# Mutating a helical minibinder against ribosomal protein uS8

The target is small ribosomal subunit protein uS8: MTMSDPIADMLTRIRNANTAKHDTVDVPASKMKIAIAEILLKEGYIKSFEIEEVGSFKTIHITLKYGKDKNEKVITGLKRISKPGLRVYANSTELPRVLGGLGVAIISTNKGVLTDKAARNANVGGEVLAFIW

The starting binder has 69 residues: HGGGEEEEKEEMFERIKERFSKMLEQLIDAHEYVAERSEDGEIREKINKARLRMLKELDEGFMEEIAKL

The two are predicted to dock like this:
Amino acid sequence: MTMSDPIADMLTRIRNANTAKHDTVDVPASKMKIAIAEILLKEGYIKSFEIEEVGSFKTIHITLKYGKDKNEKVITGLKRISKPGLRVYANSTELPRVLGGLGVAIISTNKGVLTDKAARNANVGGEVLAFIW
Amino acid sequence: HGGGEEEEKEEMFERIKERFSKMLEQLIDAHEYVAERSEDGEIREKINKARLRMLKELDEGFMEEIAKL
């Protein structure tokens, strides 16, 4: 697979698996994608994830989260914001909020990959990677 | 007592969430469409600043609608 936007690929895999009501989804691992998965877990969007080495490759095995049954989605939206060729940056005072805080914005900062709330509290801005809600 | 009213508020809340979720997606897609058609870096930066402002305004609108419940 030719990969021009690995983060968009991750979000698309999660969206597709969620729509298909799968229990799990596999995503090729990277430091950035693992950091995003950690936020998804901490914010309650996924049930768990594990890093598995299969041969020479590392894979993020994500266990998806649903409500009472698989018709109740926990993740209702996933949008890539900053893309190669069209990067989006925000300083700490202009960090976006998603649905009054019911969702999250994922920000790449010099202090790591943070939610909009965590970045605002740390008084840092950065690249607005994605919205999740 | 109040069960019917709480159920109505929950239904209204979910409808507002769904409406604003759709508006959020449309705003992001529309802004991306416009920005991709600009080759000028200064214009792209102005478009990105406008996007952040409109996202803030959309969020404020959401909070206003929720506050009416």

The site on uS8 combines strands and loops. The strands present nonpolar side chains, including Ile81, Val88, Phe131 and Trp133, alongside the charged Lys79. One target loop carries Lys83, Gly85 and Leu86, and another stretch runs from Glu94 through Arg97, Leu99 and Gly100 to Leu102. The binder lays two helices across this surface.

Every structure and outcome here comes from computation, and none has been confirmed by experiment. Each trial compares a single mutation with the parent, the best design up to that point.

## Trial 1: L52F

The L52F mutant is classified as affinity-enhancing in the prediction. Leu52, on binder helix 2, rests against target Ala90 and Glu94. Phenylalanine keeps Ala90, gives up Glu94 and reaches Val88, Tyr89, Pro96 and Val128. The larger ring probably covers this mostly nonpolar patch more fully than leucine can. The mutation is carried forward.

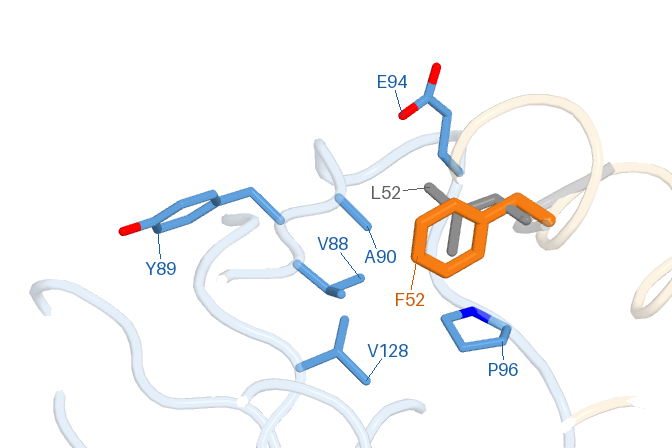
L52F beside target Val88, Tyr89, Ala90, Glu94, Pro96 and Val128, with the old side chain gray, the new one orange and the target's residues blue. These views use one predicted model apiece and draw its polar contacts as dashes; the discussion ignores those that don't recur across predictions.

## Trial 2: F62M

All told, the F62M variant is predicted to bind the target more weakly. Phe62, on binder helix 2, lies against target Leu99, Gly100 and Leu102, whereas methionine meets only the leucines. A flat ring may fit the exposed backbone of a glycine better than a flexible chain does. Elsewhere, binder Leu24 gains contact with target Leu99, while binder Phe52 loses target Tyr89. The parent keeps Phe62.

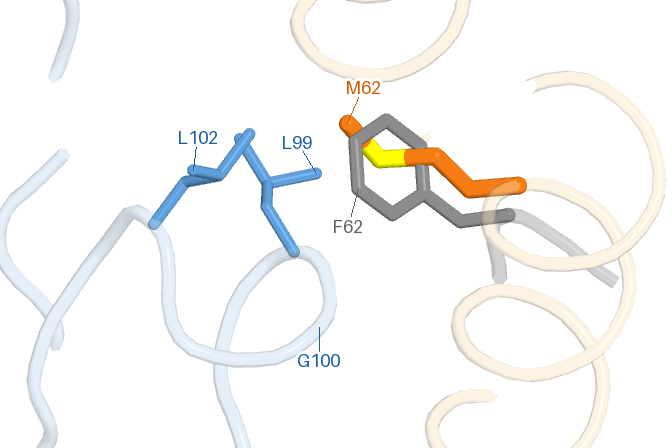
F62M with target Leu99, Gly100 and Leu102.

## Trial 3: R44L

Following R44L, the modelled complex shows impaired binding. Arg44, on binder helix 2, touches target Leu86 and donates a hydrogen bond to the backbone of Gly85. Leucine preserves the nonpolar contact, but its side chain has no donor, which is the likely cost. Binder Phe52 again parts from target Tyr89. Arg44 stays.

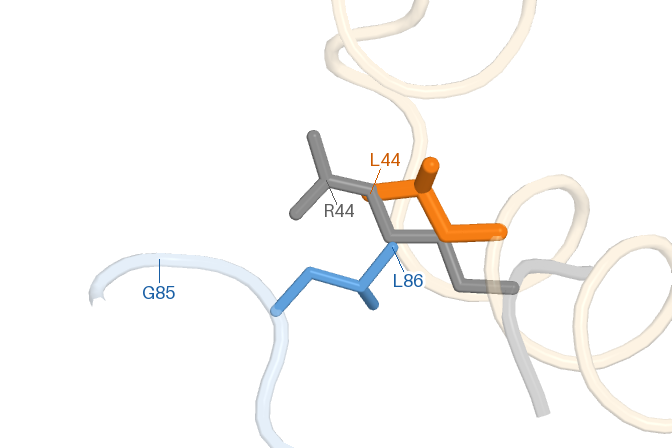
R44L with target Gly85 and Leu86.

## Trial 4: K17F

Put simply, K17F is expected to make the binder hold the target more tightly. Lys17, on binder helix 1, touches only target Leu102. Phenylalanine adds Thr76, Leu99 and Trp133, and binder Leu24 also comes into contact with target Leu99. The ring appears to bridge the strands and the loop in greasy surroundings that offer little to a charged amine. Phe17 joins Phe52 in the parent.

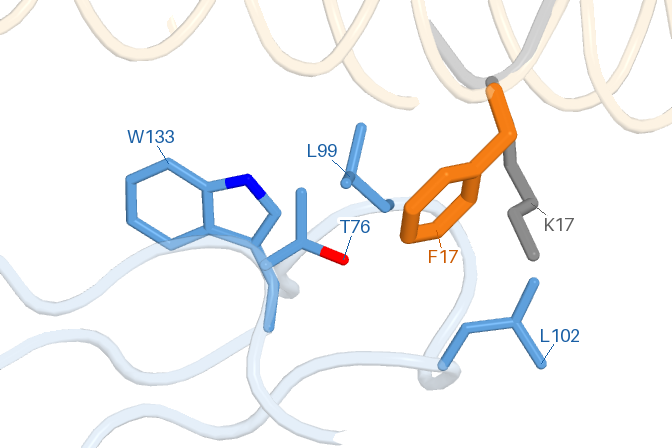
K17F among target Thr76, Leu99, Leu102 and Trp133.

## Trial 5: F13Y

For F13Y, the predicted affinity is compromised. Either ring at this position on binder helix 1 leans on target Leu102. Elsewhere, binder Glu25 gains a salt bridge to target Lys79, and binder Phe52 loses target Tyr89. The added hydroxyl finds no evident partner, but the contacts do not clearly explain the decline. Phe13 is retained.

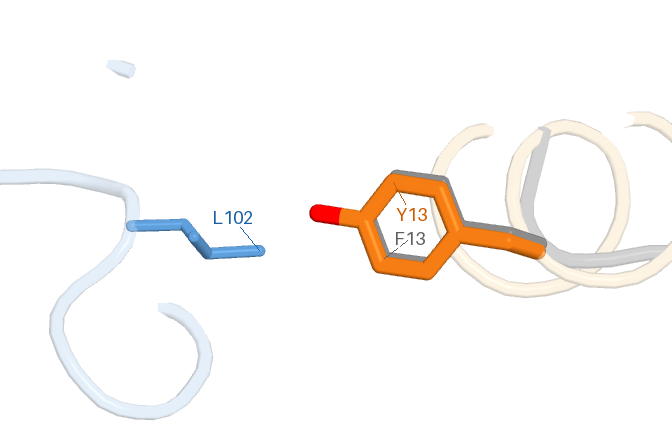
F13Y next to target Leu102.

## Trial 6: M63H

Carrying M63H, the binder is predicted to bind far worse than the parent. Met63, on binder helix 2, sits against target Gly100, while histidine makes no lasting contact. Binder Asp59 also loses its hydrogen bond to the backbone of target Leu99, and binder Phe52 loses target Tyr89. So large a penalty suggests that the rigid, polar ring disturbs the neighbouring grip on the loop, beyond simply giving up a contact. The mutation is dropped.

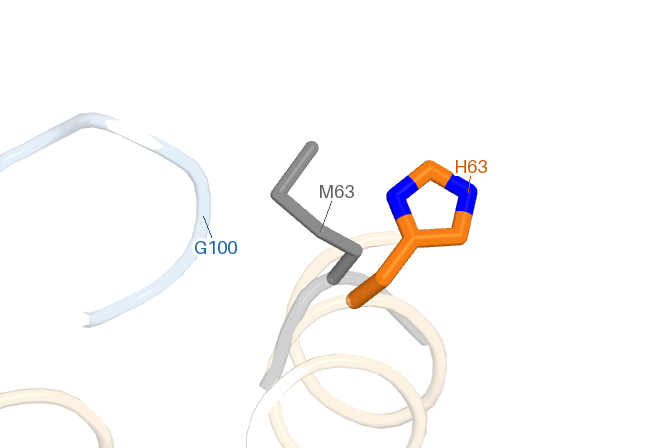
M63H with target Gly100.

## Trial 7: F62L

The F62L mutant is classed as affinity-reducing by the computation. Of target Leu99, Gly100 and Leu102, all touched by binder Phe62, leucine reaches only Leu99. Other contacts shift too: binder Leu24, Glu25 and Phe52 lose target Phe131, Trp133 and Tyr89, respectively, while binder Glu25 pairs with target Lys79 and binder Asp59 settles against target Gly100. Since methionine also falls short, the position seems to need the breadth of an aromatic ring as well as hydrophobicity. Phe62 remains.

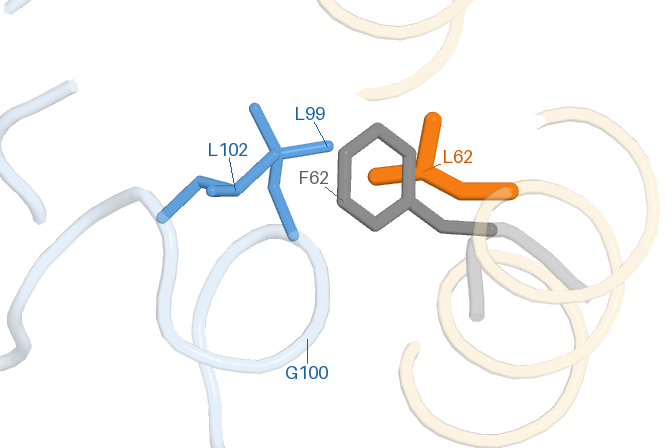
F62L with target Leu99, Gly100 and Leu102.

## Trial 8: E25W

Overall, the E25W variant binds much more weakly in the prediction. Glu25, on binder helix 1, lies against target Lys79 and Trp133. With tryptophan there, the binder cannot be placed reliably, so no new contacts can be read. The bulky indole may crowd the strands, and it removes a negative charge beside the lysine, but both explanations are conjecture. The parent is unchanged.

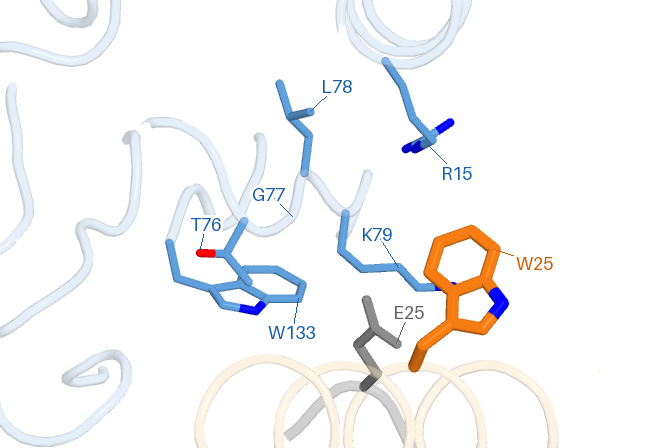
E25W with target Arg15, Thr76, Gly77, Leu78, Lys79 and Trp133.

## Trial 9: D59V

After D59V, the computed binding is severely impaired. Asp59, on binder helix 2, touches target Arg97 and forms hydrogen bonds with the backbone of Leu99 and Gly100. A short carboxylate is well suited to the free amide groups of a loop, and the valine side chain cannot accept such bonds. The variant has no dependable bound arrangement, plausibly because an anchor is gone. Asp59 is kept.

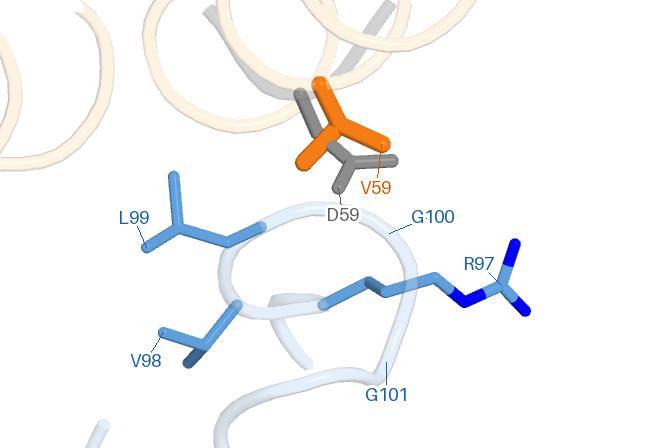
D59V laid onto the earlier design's pose, with target Arg97, Val98, Leu99, Gly100 and Gly101.

## Trial 10: R51F

In short, R51F is predicted to make the binder stick far more tightly. Arg51, on binder helix 2, only grazes target Ile81 and Val88, whereas phenylalanine makes steady contact with Ile81. Binder Lys49 gains a salt bridge to target Glu94, and binder Ala35 loses touch with target Leu86.

These changes are modest for so large a gain. Part of the benefit may come from removing a charge, costly to shield from water, from beside nonpolar strand residues. The parent now carries Phe17, Phe51 and Phe52.

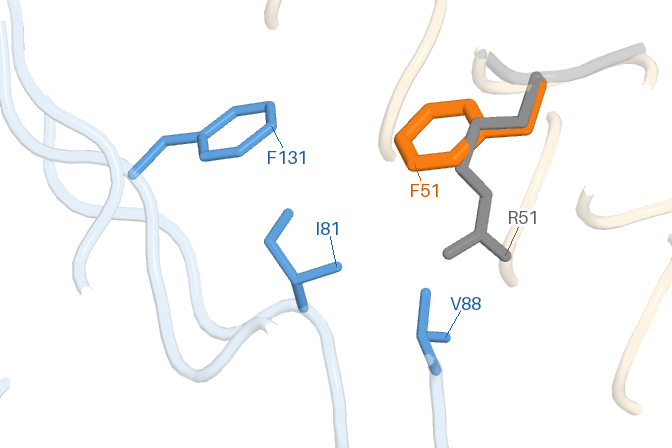
R51F with target Ile81, Val88 and Phe131.

## Trial 11: I66V

For I66V, the modelled affinity is essentially unaltered. The position lies near the end of binder helix 2, where neither isoleucine nor valine holds a contact with the target. Trimming a methyl group there presumably leaves the interface as it is. The parent keeps Ile66.

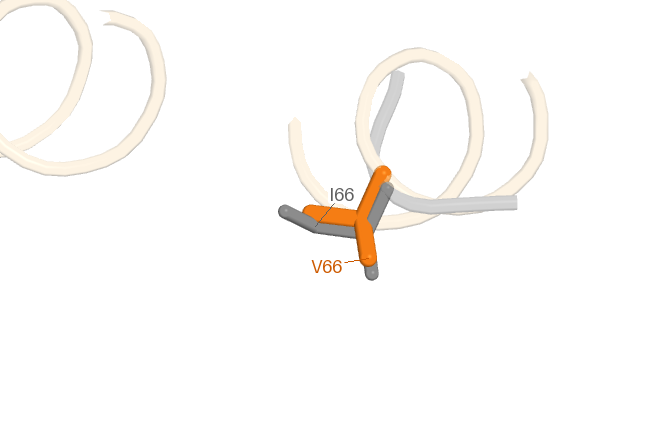
I66V, with no target residue near enough to be drawn.

## Trial 12: K49R

With K49R, the binder is expected to bind much like the parent. Lys49, on binder helix 2, forms a salt bridge with target Glu94. Arginine preserves it and adds a hydrogen bond to the backbone of target Tyr89. The extra bond brings no clear return, perhaps because it merely replaces bonds to water. Lys49 stays.

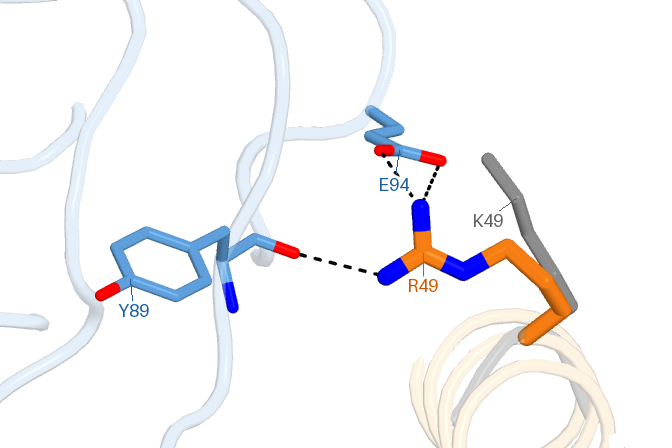
K49R with target Tyr89 and Glu94.

## Trial 13: K68A

The K68A mutant is predicted to be affinity-neutral, or nearly so. Lys68 is the binder's penultimate residue, and neither it nor alanine engages the target steadily. Its charge is probably too remote to matter, and the mutation is not adopted.

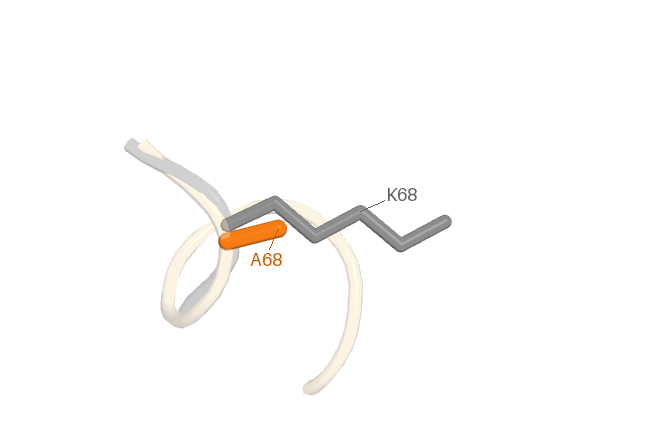
K68A, with no target residue within drawing range.

## Trial 14: A50S

On balance, the A50S variant binds about as well as the parent in the model. Neither alanine nor serine at this position on binder helix 2 has a stable contact with the target. The salt bridge between neighbouring binder Lys49 and target Glu94 disappears without evident cost, which suggests that it contributes little and is unlikely to explain the gain from R51F. Ala50 is retained.

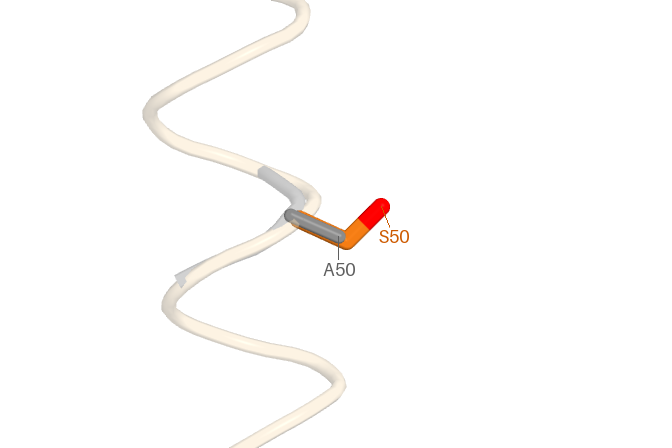
A50S, with no target residue close enough to show.

## Trial 15: M63V

Following M63V, the predicted binding is roughly unchanged. Binder Met63 rests on target Gly100, which the shorter valine only brushes, and the bridge from binder Lys49 to target Glu94 lapses again. Close packing at position 63 thus appears dispensable. The contrast with M63H points to histidine's shape or polarity, and notably valine leaves the hydrogen bonds of binder Asp59 intact. The parent keeps Met63.

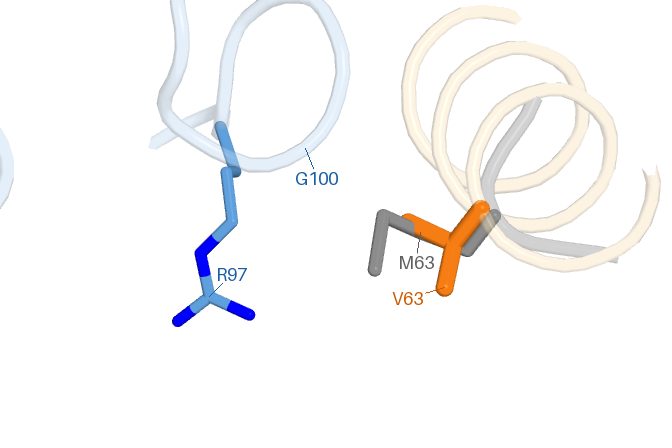
M63V with target Arg97 and Gly100.

## Trial 16: E36G

Simply stated, E36G is expected to leave the binder's hold much as before. Glu36, on binder helix 1, lies against target Leu86, and glycine keeps only a trace of that contact. A charged side chain leaning on a leucine probably offers little to begin with. The mutation is not carried forward.

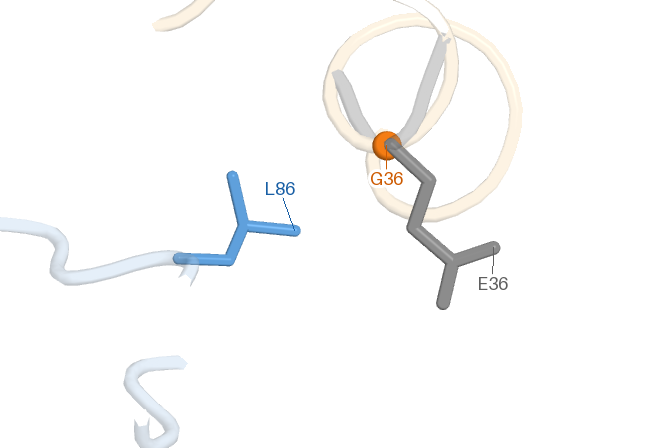
E36G next to target Leu86.

## Trial 17: D59V

For D59V, now made in the parent that includes Phe51, the predicted affinity is again badly compromised. Here binder Asp59 forms a salt bridge with target Arg97, in addition to touching it and bonding to the backbone of Leu99 and Gly100. Valine can supply neither polar interaction, and once more the binder's placement becomes uncertain. Better packing on the strands apparently cannot replace this hold on the loop. Asp59 stays.

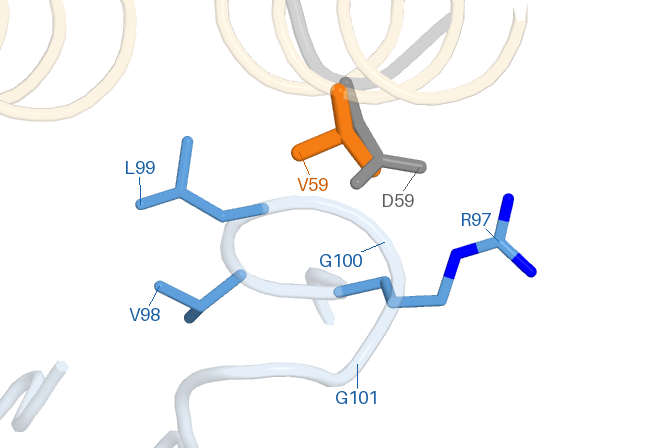
D59V superimposed on the earlier design's pose, with target Arg97, Val98, Leu99, Gly100 and Gly101.

## The design with K17F, R51F and L52F

The best design overall combines K17F, R51F and L52F: HGGGEEEEKEEMFERIFERFSKMLEQLIDAHEYVAERSEDGEIREKINKAFFRMLKELDEGFMEEIAKL

It is predicted to bind far better than the starting binder, and its interface is modelled with confidence.

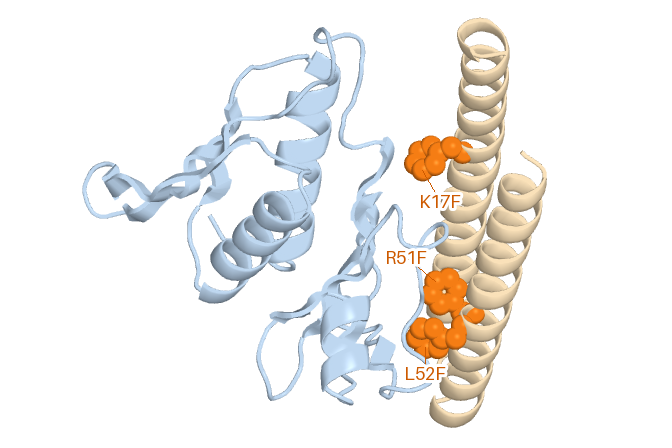
The whole final complex, with the target pale blue, the binder pale orange and the side chains changed by K17F, R51F and L52F as orange spheres.

## What uS8 wants from a binder

The predictions favor aromatic side chains facing the target's nonpolar patches. Binder Phe52 covers the surface around target Val88, Pro96 and Val128, binder Phe51 meets target Ile81, and binder Phe17 spans target Trp133, Leu99 and Leu102. Binder Phe13 and Phe62 also close around target Leu102. Binder Leu24, Ile28 and Leu55 surround target Phe131, although no trial tests them.

The predictions also favor polar side chains that bond to the backbone of the target's loops. Chief among them is binder Asp59, at target Leu99 and Gly100, followed by binder Arg44, at target Gly85. The salt bridge to target Glu94 seems optional, and the mutations tried at binder positions 36, 49, 50, 66 and 68 make little difference.

The changes to avoid in the binder, as modelled, are aliphatic residues in place of Asp59 or Arg44, smaller nonaromatic residues at position 62, tyrosine at 13, tryptophan at 25 and histidine at 63, where either methionine or valine serves.